The starting design was a 125-residue nanobody, modelled against a Nudix hydrolase domain-containing protein with its binding surface laid across a helix and a neighbouring strand.

Target sequence: MSEHRIRPLALCIFHHRGKILVNQFQDTEQEQRTLYRPLGGGIEFGERSADAIAREVQEELGLSIHGIRLLGTLESLFTHAGKPGHEIVQVYDATFDDARVYERNEIQGHESDGASFQAKWCDSTNFSPASPLVPEGLEDMLKSLSLLK

Starting nanobody sequence: EVQLVESGGGVVQPGGSLRLSCAASGFTVRGSVMYWYRQAAGIERELIAAISGTGRLRYVDSVKGRFTISRDNSENTMYLQMNSLRAEDTGLYYCARIGLEEVPETGGLRIVISWGQGTLVTVSS

Backbone model:
């Protein structure tokens, strides 16, 4: 079926003292649970994944960042709305230029359609099977790099 | 060296139209990620429209269907066609271009954004 595609995704990990910045999503009508995911989005055809990080961070947060670097790549196989999903995920980290951002409990962002969201600093005590950090493997990757406690 | 100059702003009645231009120098608009932002008095600058390096278009809901972003590669210029203007569209409109720059001392890349000076759009009866 032409509807099964592998999606390239780029995610940006902002981390501070063992916490990472994540947004919260509700799984829709097929599953009823909360998901945590770092900021980022799909890589467009012809776009390098680092450029996708720059685009997504500017569009969602509008905050200056530096030290963008690739941490690794994950394969994510999952079920969404009863359908199988498959993503190849380039995982980056970066640092906010304004240190005051790290003192805020929540950071306001905007989707490309203008809808607001609030990103939060979380550590592994916030994640559970009922409210997992996605994609699968990300929590283990970040713990192995000592970026998430 | 990168420069962006907006023009085409003015005073218009509700329901009217304007076309804004963003003339670019120091880079080519072809293949660039570029944006239109607007800033109403006392409010933070908000992203309203984007064009990707591949030409993919995005709009916030408040302008979707009324505003159209485009570019003319031969004139190295980006445009914003604004139709069915409303009082809440009043503000200073900026074009912007985003890129990445290597940071030698710390390694990695940083976002670099270039802004125009802005052009004022006033929608009033």
């Amino acid at each position: 079926m032409s509807e099964h595609r592998i999606r390239p995704l780029a995610l940006c990990i902002f981390h501070h003292r063992g916490k990472i910045l994540v947004n919260q999503f509700q799984d829709t009508e097929q599953e009823q649970r909360t998901l945590y995911r770092p900021l980022g989005g799909g890589i467009e055809f012809g776009e390098r994944s680092a450029d996708a990080i720059a685009r997504e961070v500017q569009e969602e947060l509008g905050l200056s960042i530096h030290g963008i670097r690739l941490l690794g790549t994950l394969e994510s196989l999952f079920t969404h709305a009863g359908k199988p999903g498959h993503e190849i995920v380039q995982v980056y980290d970066a640092t906010f230029d304004d240190a005051r951002v790290y003192e805020r409990n929540e950071i306001q962002g905007h989707e490309s359609d203008g809808a607001s969201f609030q990103a939060k600093w979380c550590d592994s005590t916030n994640f559970s099977p009922a409210s997992p950090l996605v994609p699968e493997g990300l929590e283990d990757m970040l713990k192995s790099l000592s970026l998430l406690k | 060296e990168v420069q962006l100059v907006e023009s085409g702003g003015g005073v218009v009645q509700p329901g009217g139209s304007l076309r804004l231009s963003c003339a670019a120098s120091g880079f080519t608009v072809r293949g660039s990620v570029m944006y239109w932002y607007r800033q109403a008095a006392g409010i933070e600058r908000e992203l309203i429209a984007a064009i990707s390096g591949t030409g993919r278009l995005r709009y916030v809901d408040s302008v979707k269907g009324r505003f159209t972003i485009s570019r003319d590669n031969s004139e190295n210029t980006m445009y914003l066609q604004m139709n069915s203007l409303r009082a809440e569209d009043t503000g200073l409109y900026y074009c912007a271009r985003i890129g990445l720059e290597e940071v030698p001392e710390t390694g990695g890349l940083r976002i670099v954004i270039s802004w125009g000076q802005g052009t004022l759009v006033t929608v009033s009866s």

All structures and changes in binding described here were computed, and none was checked by measurement. Residues are numbered sequentially along each chain, not by an antibody scheme.

On the target helix, the binder's CDR3 residues I98, L100 and I113 together covered A50, D51, A54 and Q58. Binder Y35 in CDR1 and Y37 in the framework hydrogen-bonded to target E59 and Q58, respectively. Along the target strand, the backbone of binder L109 and I111 paired with that of I65, G67 and I68. CDR2 reached the target loop carrying E44 and G46, while framework residues V60 and D61 met another target loop at D113 and G114. Each trial made one swap in the incumbent, the best design so far, and was judged against it.

In the first trial, the G108I variant was expected to bind far less tightly than the starting design. This CDR3 glycine had only grazed target G67 and I68, and with isoleucine the complex could not be modelled reliably. Glycine allows backbone shapes that branched residues resist, which may have mattered just before the strand-pairing segment.

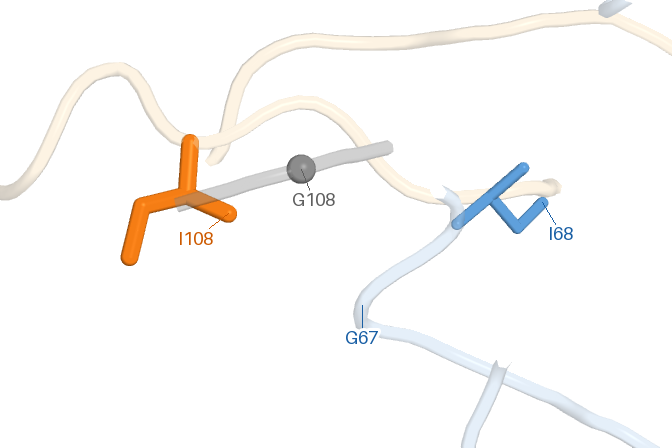
G108I laid onto the earlier design's pose, with the old residue in gray, the new side chain in orange and target G67 and I68 in blue. In every panel, a dashed line is a polar contact in that particular model; a bond that most other predictions lack is treated as absent in the text.

At the same position, G108Y was predicted to be highly detrimental to binding. Tyrosine also left the binder without a dependable placement. Since an aliphatic and an aromatic side chain fared alike, the loop probably needed the small size or flexibility of glycine.

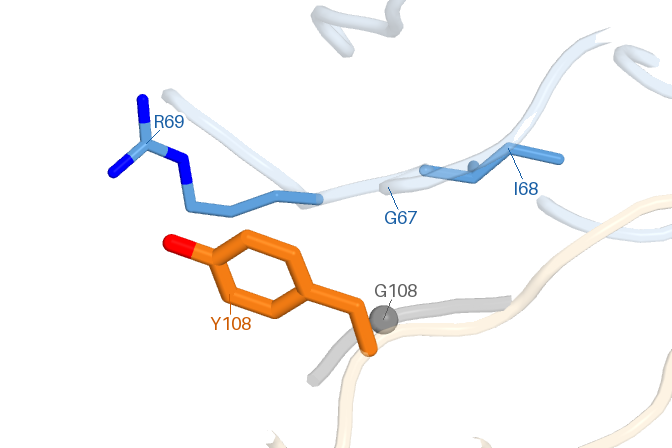
G108Y beside target G67, I68 and R69.

Introducing I98Y sharply lowered the computed affinity. The isoleucine had rested against A54 and Q58 of the target helix, and no trustworthy contacts emerged for its replacement. An alanine lets a partner approach a helix closely, so there may have been too little room for a long, rigid ring.

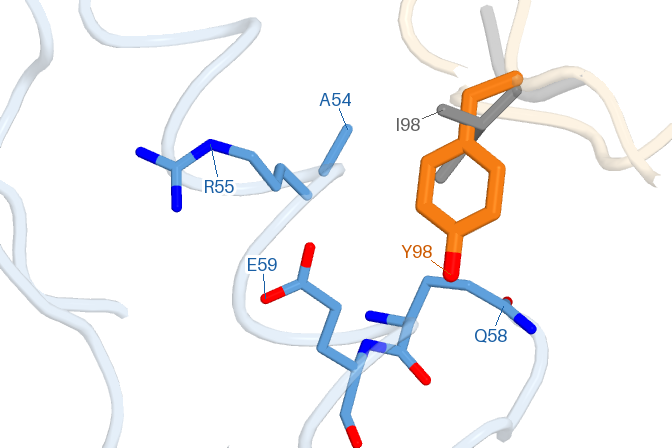
I98Y laid onto the earlier pose, with target A54, R55, Q58 and E59.

The L109W variant was expected to bind much more weakly than the incumbent. Binder L109 had made backbone hydrogen bonds to target G67 and I68 while also leaning on I68, whereas the tryptophan variant had no well-defined binding mode. Tryptophan offers the same backbone groups, but its bulk could have pushed them out of alignment.

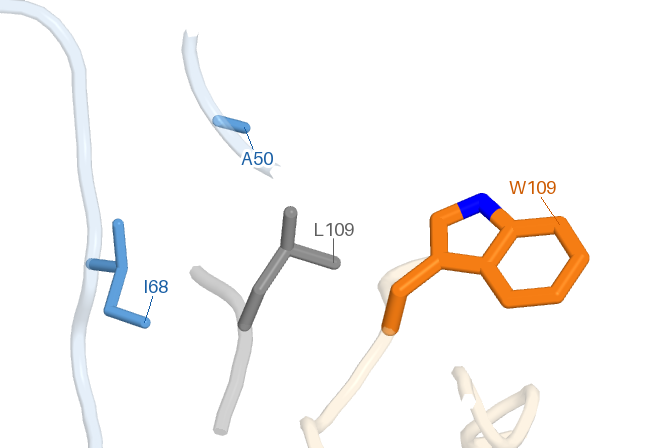
L109W superimposed on the earlier pose, near target A50 and I68.

The swap L109A was predicted to be detrimental, though less severely than tryptophan. Its geometry against the target strand was likewise uncertain. Alanine is unlikely to crowd anything, so the loss suggested that the leucine side chain did useful work, perhaps by supporting the loop in its pairing shape.

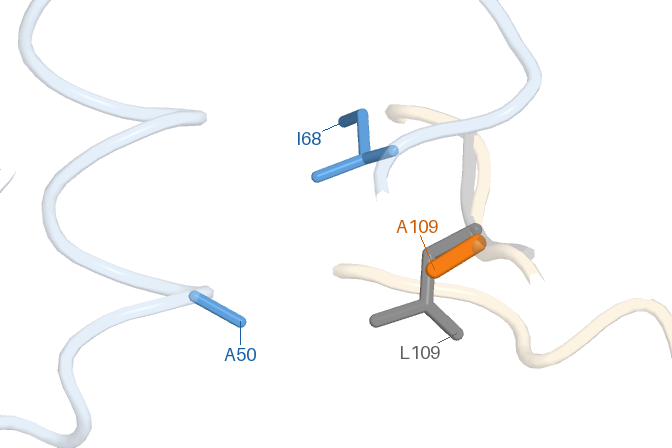
L109A near target A50 and I68.

Introducing L100F greatly reduced the modelled affinity. Binder L100 had lain over target A50, D51 and A54, and the variant could not be placed with confidence. The two alanines offered a small nonpolar patch, which plausibly suited leucine better than a broad, flat ring. Being hydrophobic was apparently not enough.

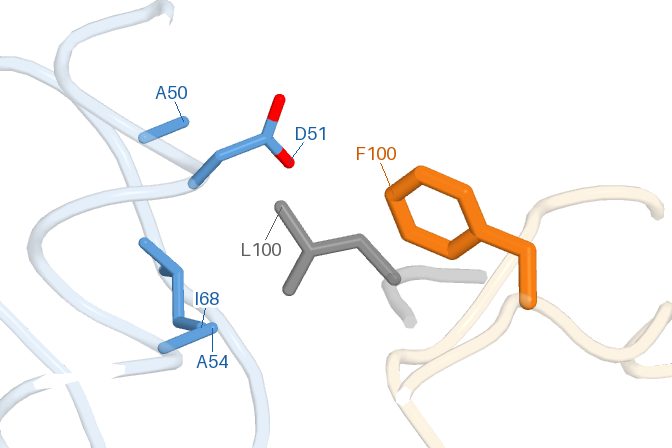
L100F laid onto the earlier pose, with target A50, D51, A54 and I68.

The R58L variant was expected to bind far less tightly than the incumbent. Binder R58, in CDR2, had mixed surroundings, forming a salt bridge with target E59 while lying near the like charge of target R55. Leucine removed both the attraction and the repulsion, and no reliable complex resulted. A long, positively charged side chain seemed to suit this polar region better than a hydrocarbon.

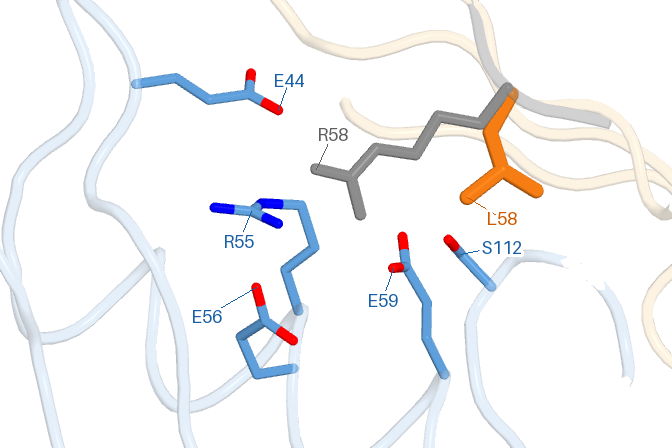
R58L superimposed on the earlier pose, among target E44, R55, E56, E59 and S112.

Back in CDR3, L109Y was predicted to be strongly detrimental. The model could not say whether leucine's backbone bonds to target G67 and I68 survived. Both aromatic replacements had now fared worse than alanine, suggesting that excess bulk cost more here than a shortened side chain.

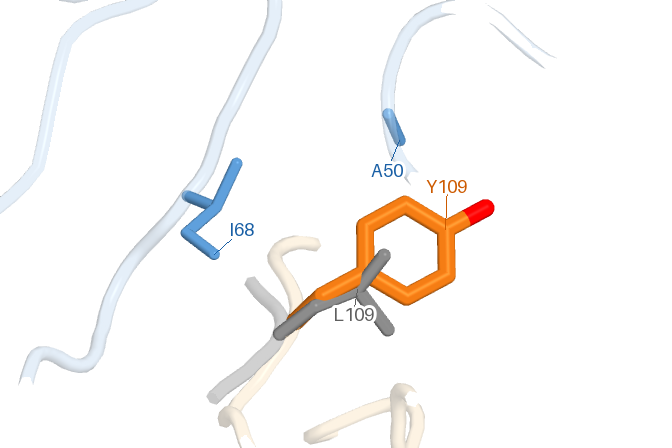
L109Y near target A50 and I68.

Introducing V103D raised the predicted affinity, and this variant became the incumbent. The CDR3 valine had made no consistent contact with the target, whereas aspartate lightly brushed target H66. So faint a contact did not explain the gain by itself. A carboxylate may have been more comfortable than a nonpolar group at the edge of the interface, or may have interacted weakly with the histidine.

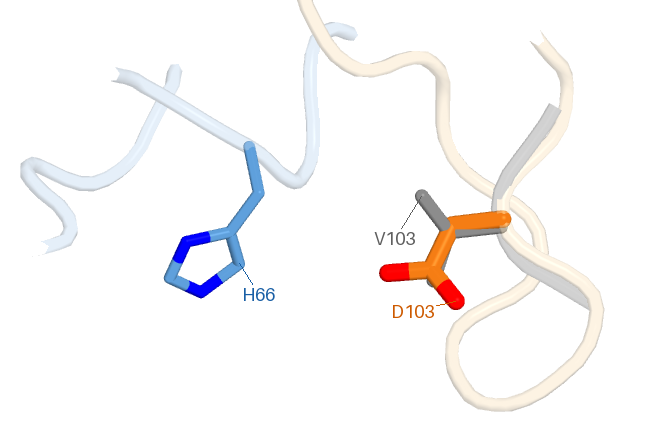
V103D beside target H66.

With V103D carried forward, the Y35H variant was expected to bind much less tightly than the incumbent. Binder Y35 had lain against target Q58 and E59 and hydrogen-bonded to E59, while the histidine variant gave no credible arrangement. Histidine can also donate a hydrogen bond, but it is shorter and probably could not match tyrosine's reach and coverage.

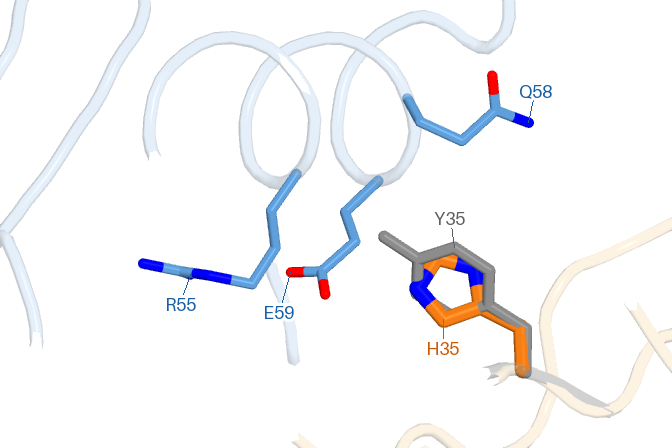
Y35H laid onto the earlier pose, with target R55, Q58 and E59.

Applied to the same incumbent, I113S was predicted to be very harmful to binding. Binder I113 had pressed against target Q58, and where serine would sit remained unresolved. Although glutamine ends in a polar amide, its methylene groups can support nonpolar packing, which a small hydroxyl side chain would be poorly equipped to provide.

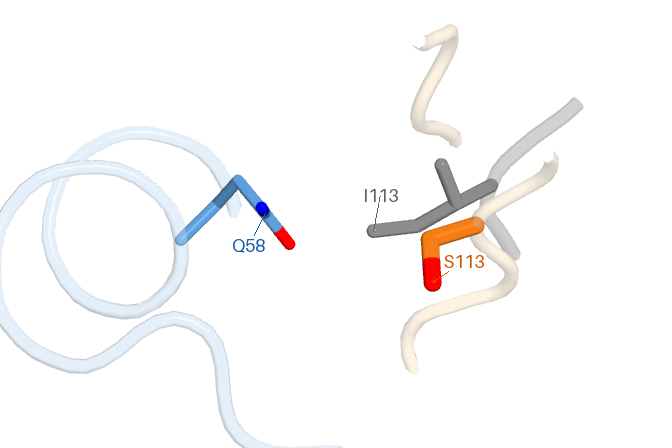
I113S beside target Q58.

Introducing I111L raised the computed affinity by a large margin, making V103D/I111L the incumbent. Isoleucine had contacted target A54, V57 and I65, where helix meets strand, and formed a backbone hydrogen bond with I65. Leucine kept that bond and the packing against A54 and I65, but lost V57. Elsewhere, binder I98 gained contact with target R55, and binder T54 recovered the contact with target G46 seen in the starting design. Leucine branches one carbon farther from the backbone than isoleucine, and this change in shape may have let the whole binder settle more favorably.

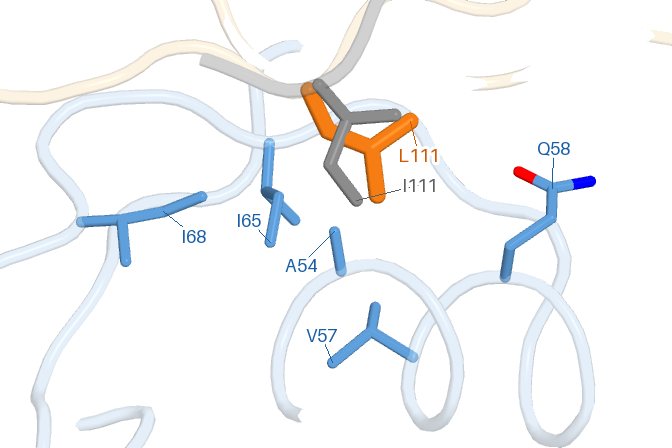
I111L among target A54, V57, Q58, I65 and I68.

The R58K variant was expected to bind about as well as this new incumbent, and was not carried forward. By now binder R58 lacked its salt bridge to target E59, though it remained near target R55. Lysine restored the bridge and kept the like-charge neighbour. Read alongside R58L, this suggested that retaining a charged side chain mattered more than forming that particular ion pair.

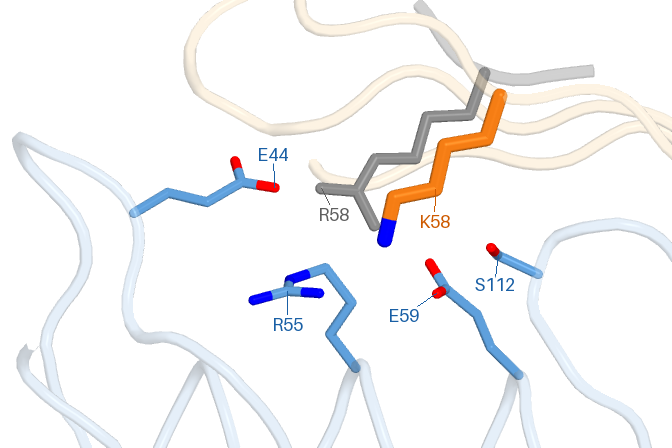
R58K among target E44, R55, E59 and S112.

The swap I113T was predicted to be highly detrimental. Isoleucine's contact with target Q58 gave way to a complex too uncertain to interpret. Threonine shares isoleucine's branching but is smaller and polar, so, like serine, it pointed to a need for nonpolar bulk at this position.

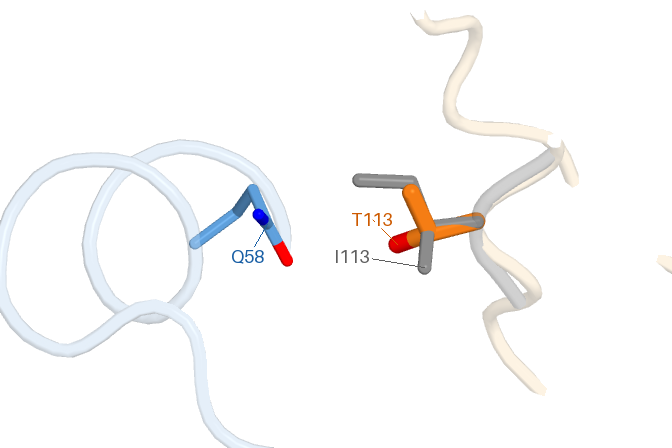
I113T superimposed on the earlier pose, beside target Q58.

Introducing L109I steeply lowered the modelled affinity. In the incumbent, binder L109 still made its backbone bonds to target G67 and I68, although its packing against I68 had lapsed. The isoleucine variant found no convincing fit. Branching next to the backbone may have disturbed the local loop shape, and together with the alanine and aromatic results, this implied a preference for both the size and the shape of leucine.

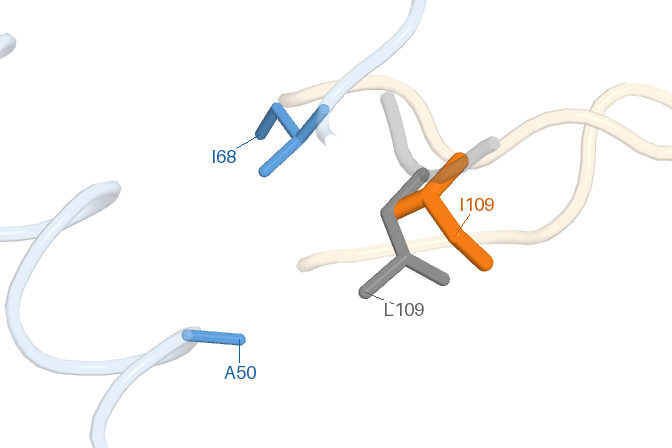
L109I near target A50 and I68.

The T106D variant was expected to bind about as tightly as the incumbent, which stayed in place. The CDR3 threonine had skimmed target H66 and G67, and aspartate kept only a light touch on H66. A salt bridge appeared elsewhere, between binder R56 and target E44, without a clear net benefit. Position 106 was probably peripheral enough to accept either polar residue.

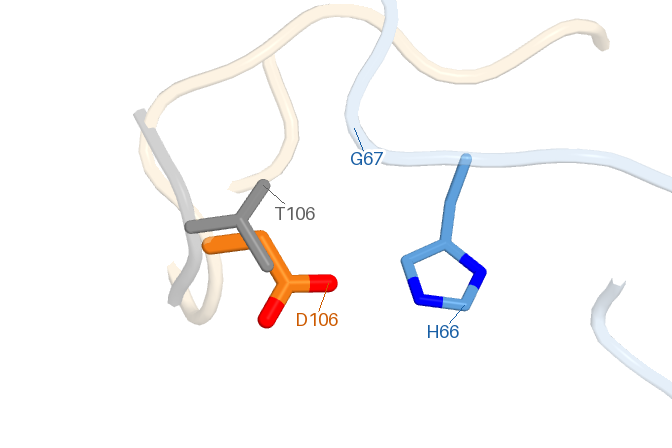
T106D beside target H66 and G67.

The best design overall was V103D/I111L, predicted to bind far better than the start, with moderate confidence in its modelled interface.

Final nanobody sequence: EVQLVESGGGVVQPGGSLRLSCAASGFTVRGSVMYWYRQAAGIERELIAAISGTGRLRYVDSVKGRFTISRDNSENTMYLQMNSLRAEDTGLYYCARIGLEEDPETGGLRLVISWGQGTLVTVSS

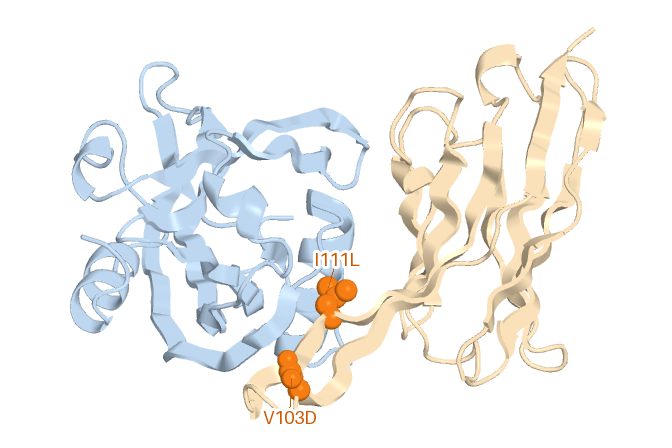
The final complex, with the target in pale blue, the binder in pale orange and the side chains changed by V103D/I111L as orange spheres.

Taken together, the predictions favored a binder that covered the target helix with closely fitted aliphatic side chains and paired its CDR3 backbone with the target strand from I65 to I68. On the binder, that meant isoleucine at 98 and 113, leucine at 100, 109 and 111, and glycine at 108 leading into the paired segment. They also favored tyrosine at binder position 35 to reach target E59, arginine or lysine at 58, and aspartate over valine at 103, while 106 accepted threonine or aspartate.

The same predictions argued against aromatic rings at binder positions 98, 100, 108 and 109, small polar residues at 113, alanine at 109, histidine at 35, leucine at 58 and isoleucine at 108. Even isomers were not interchangeable along the target strand, where leucine was strongly preferred to isoleucine at both binder positions 109 and 111.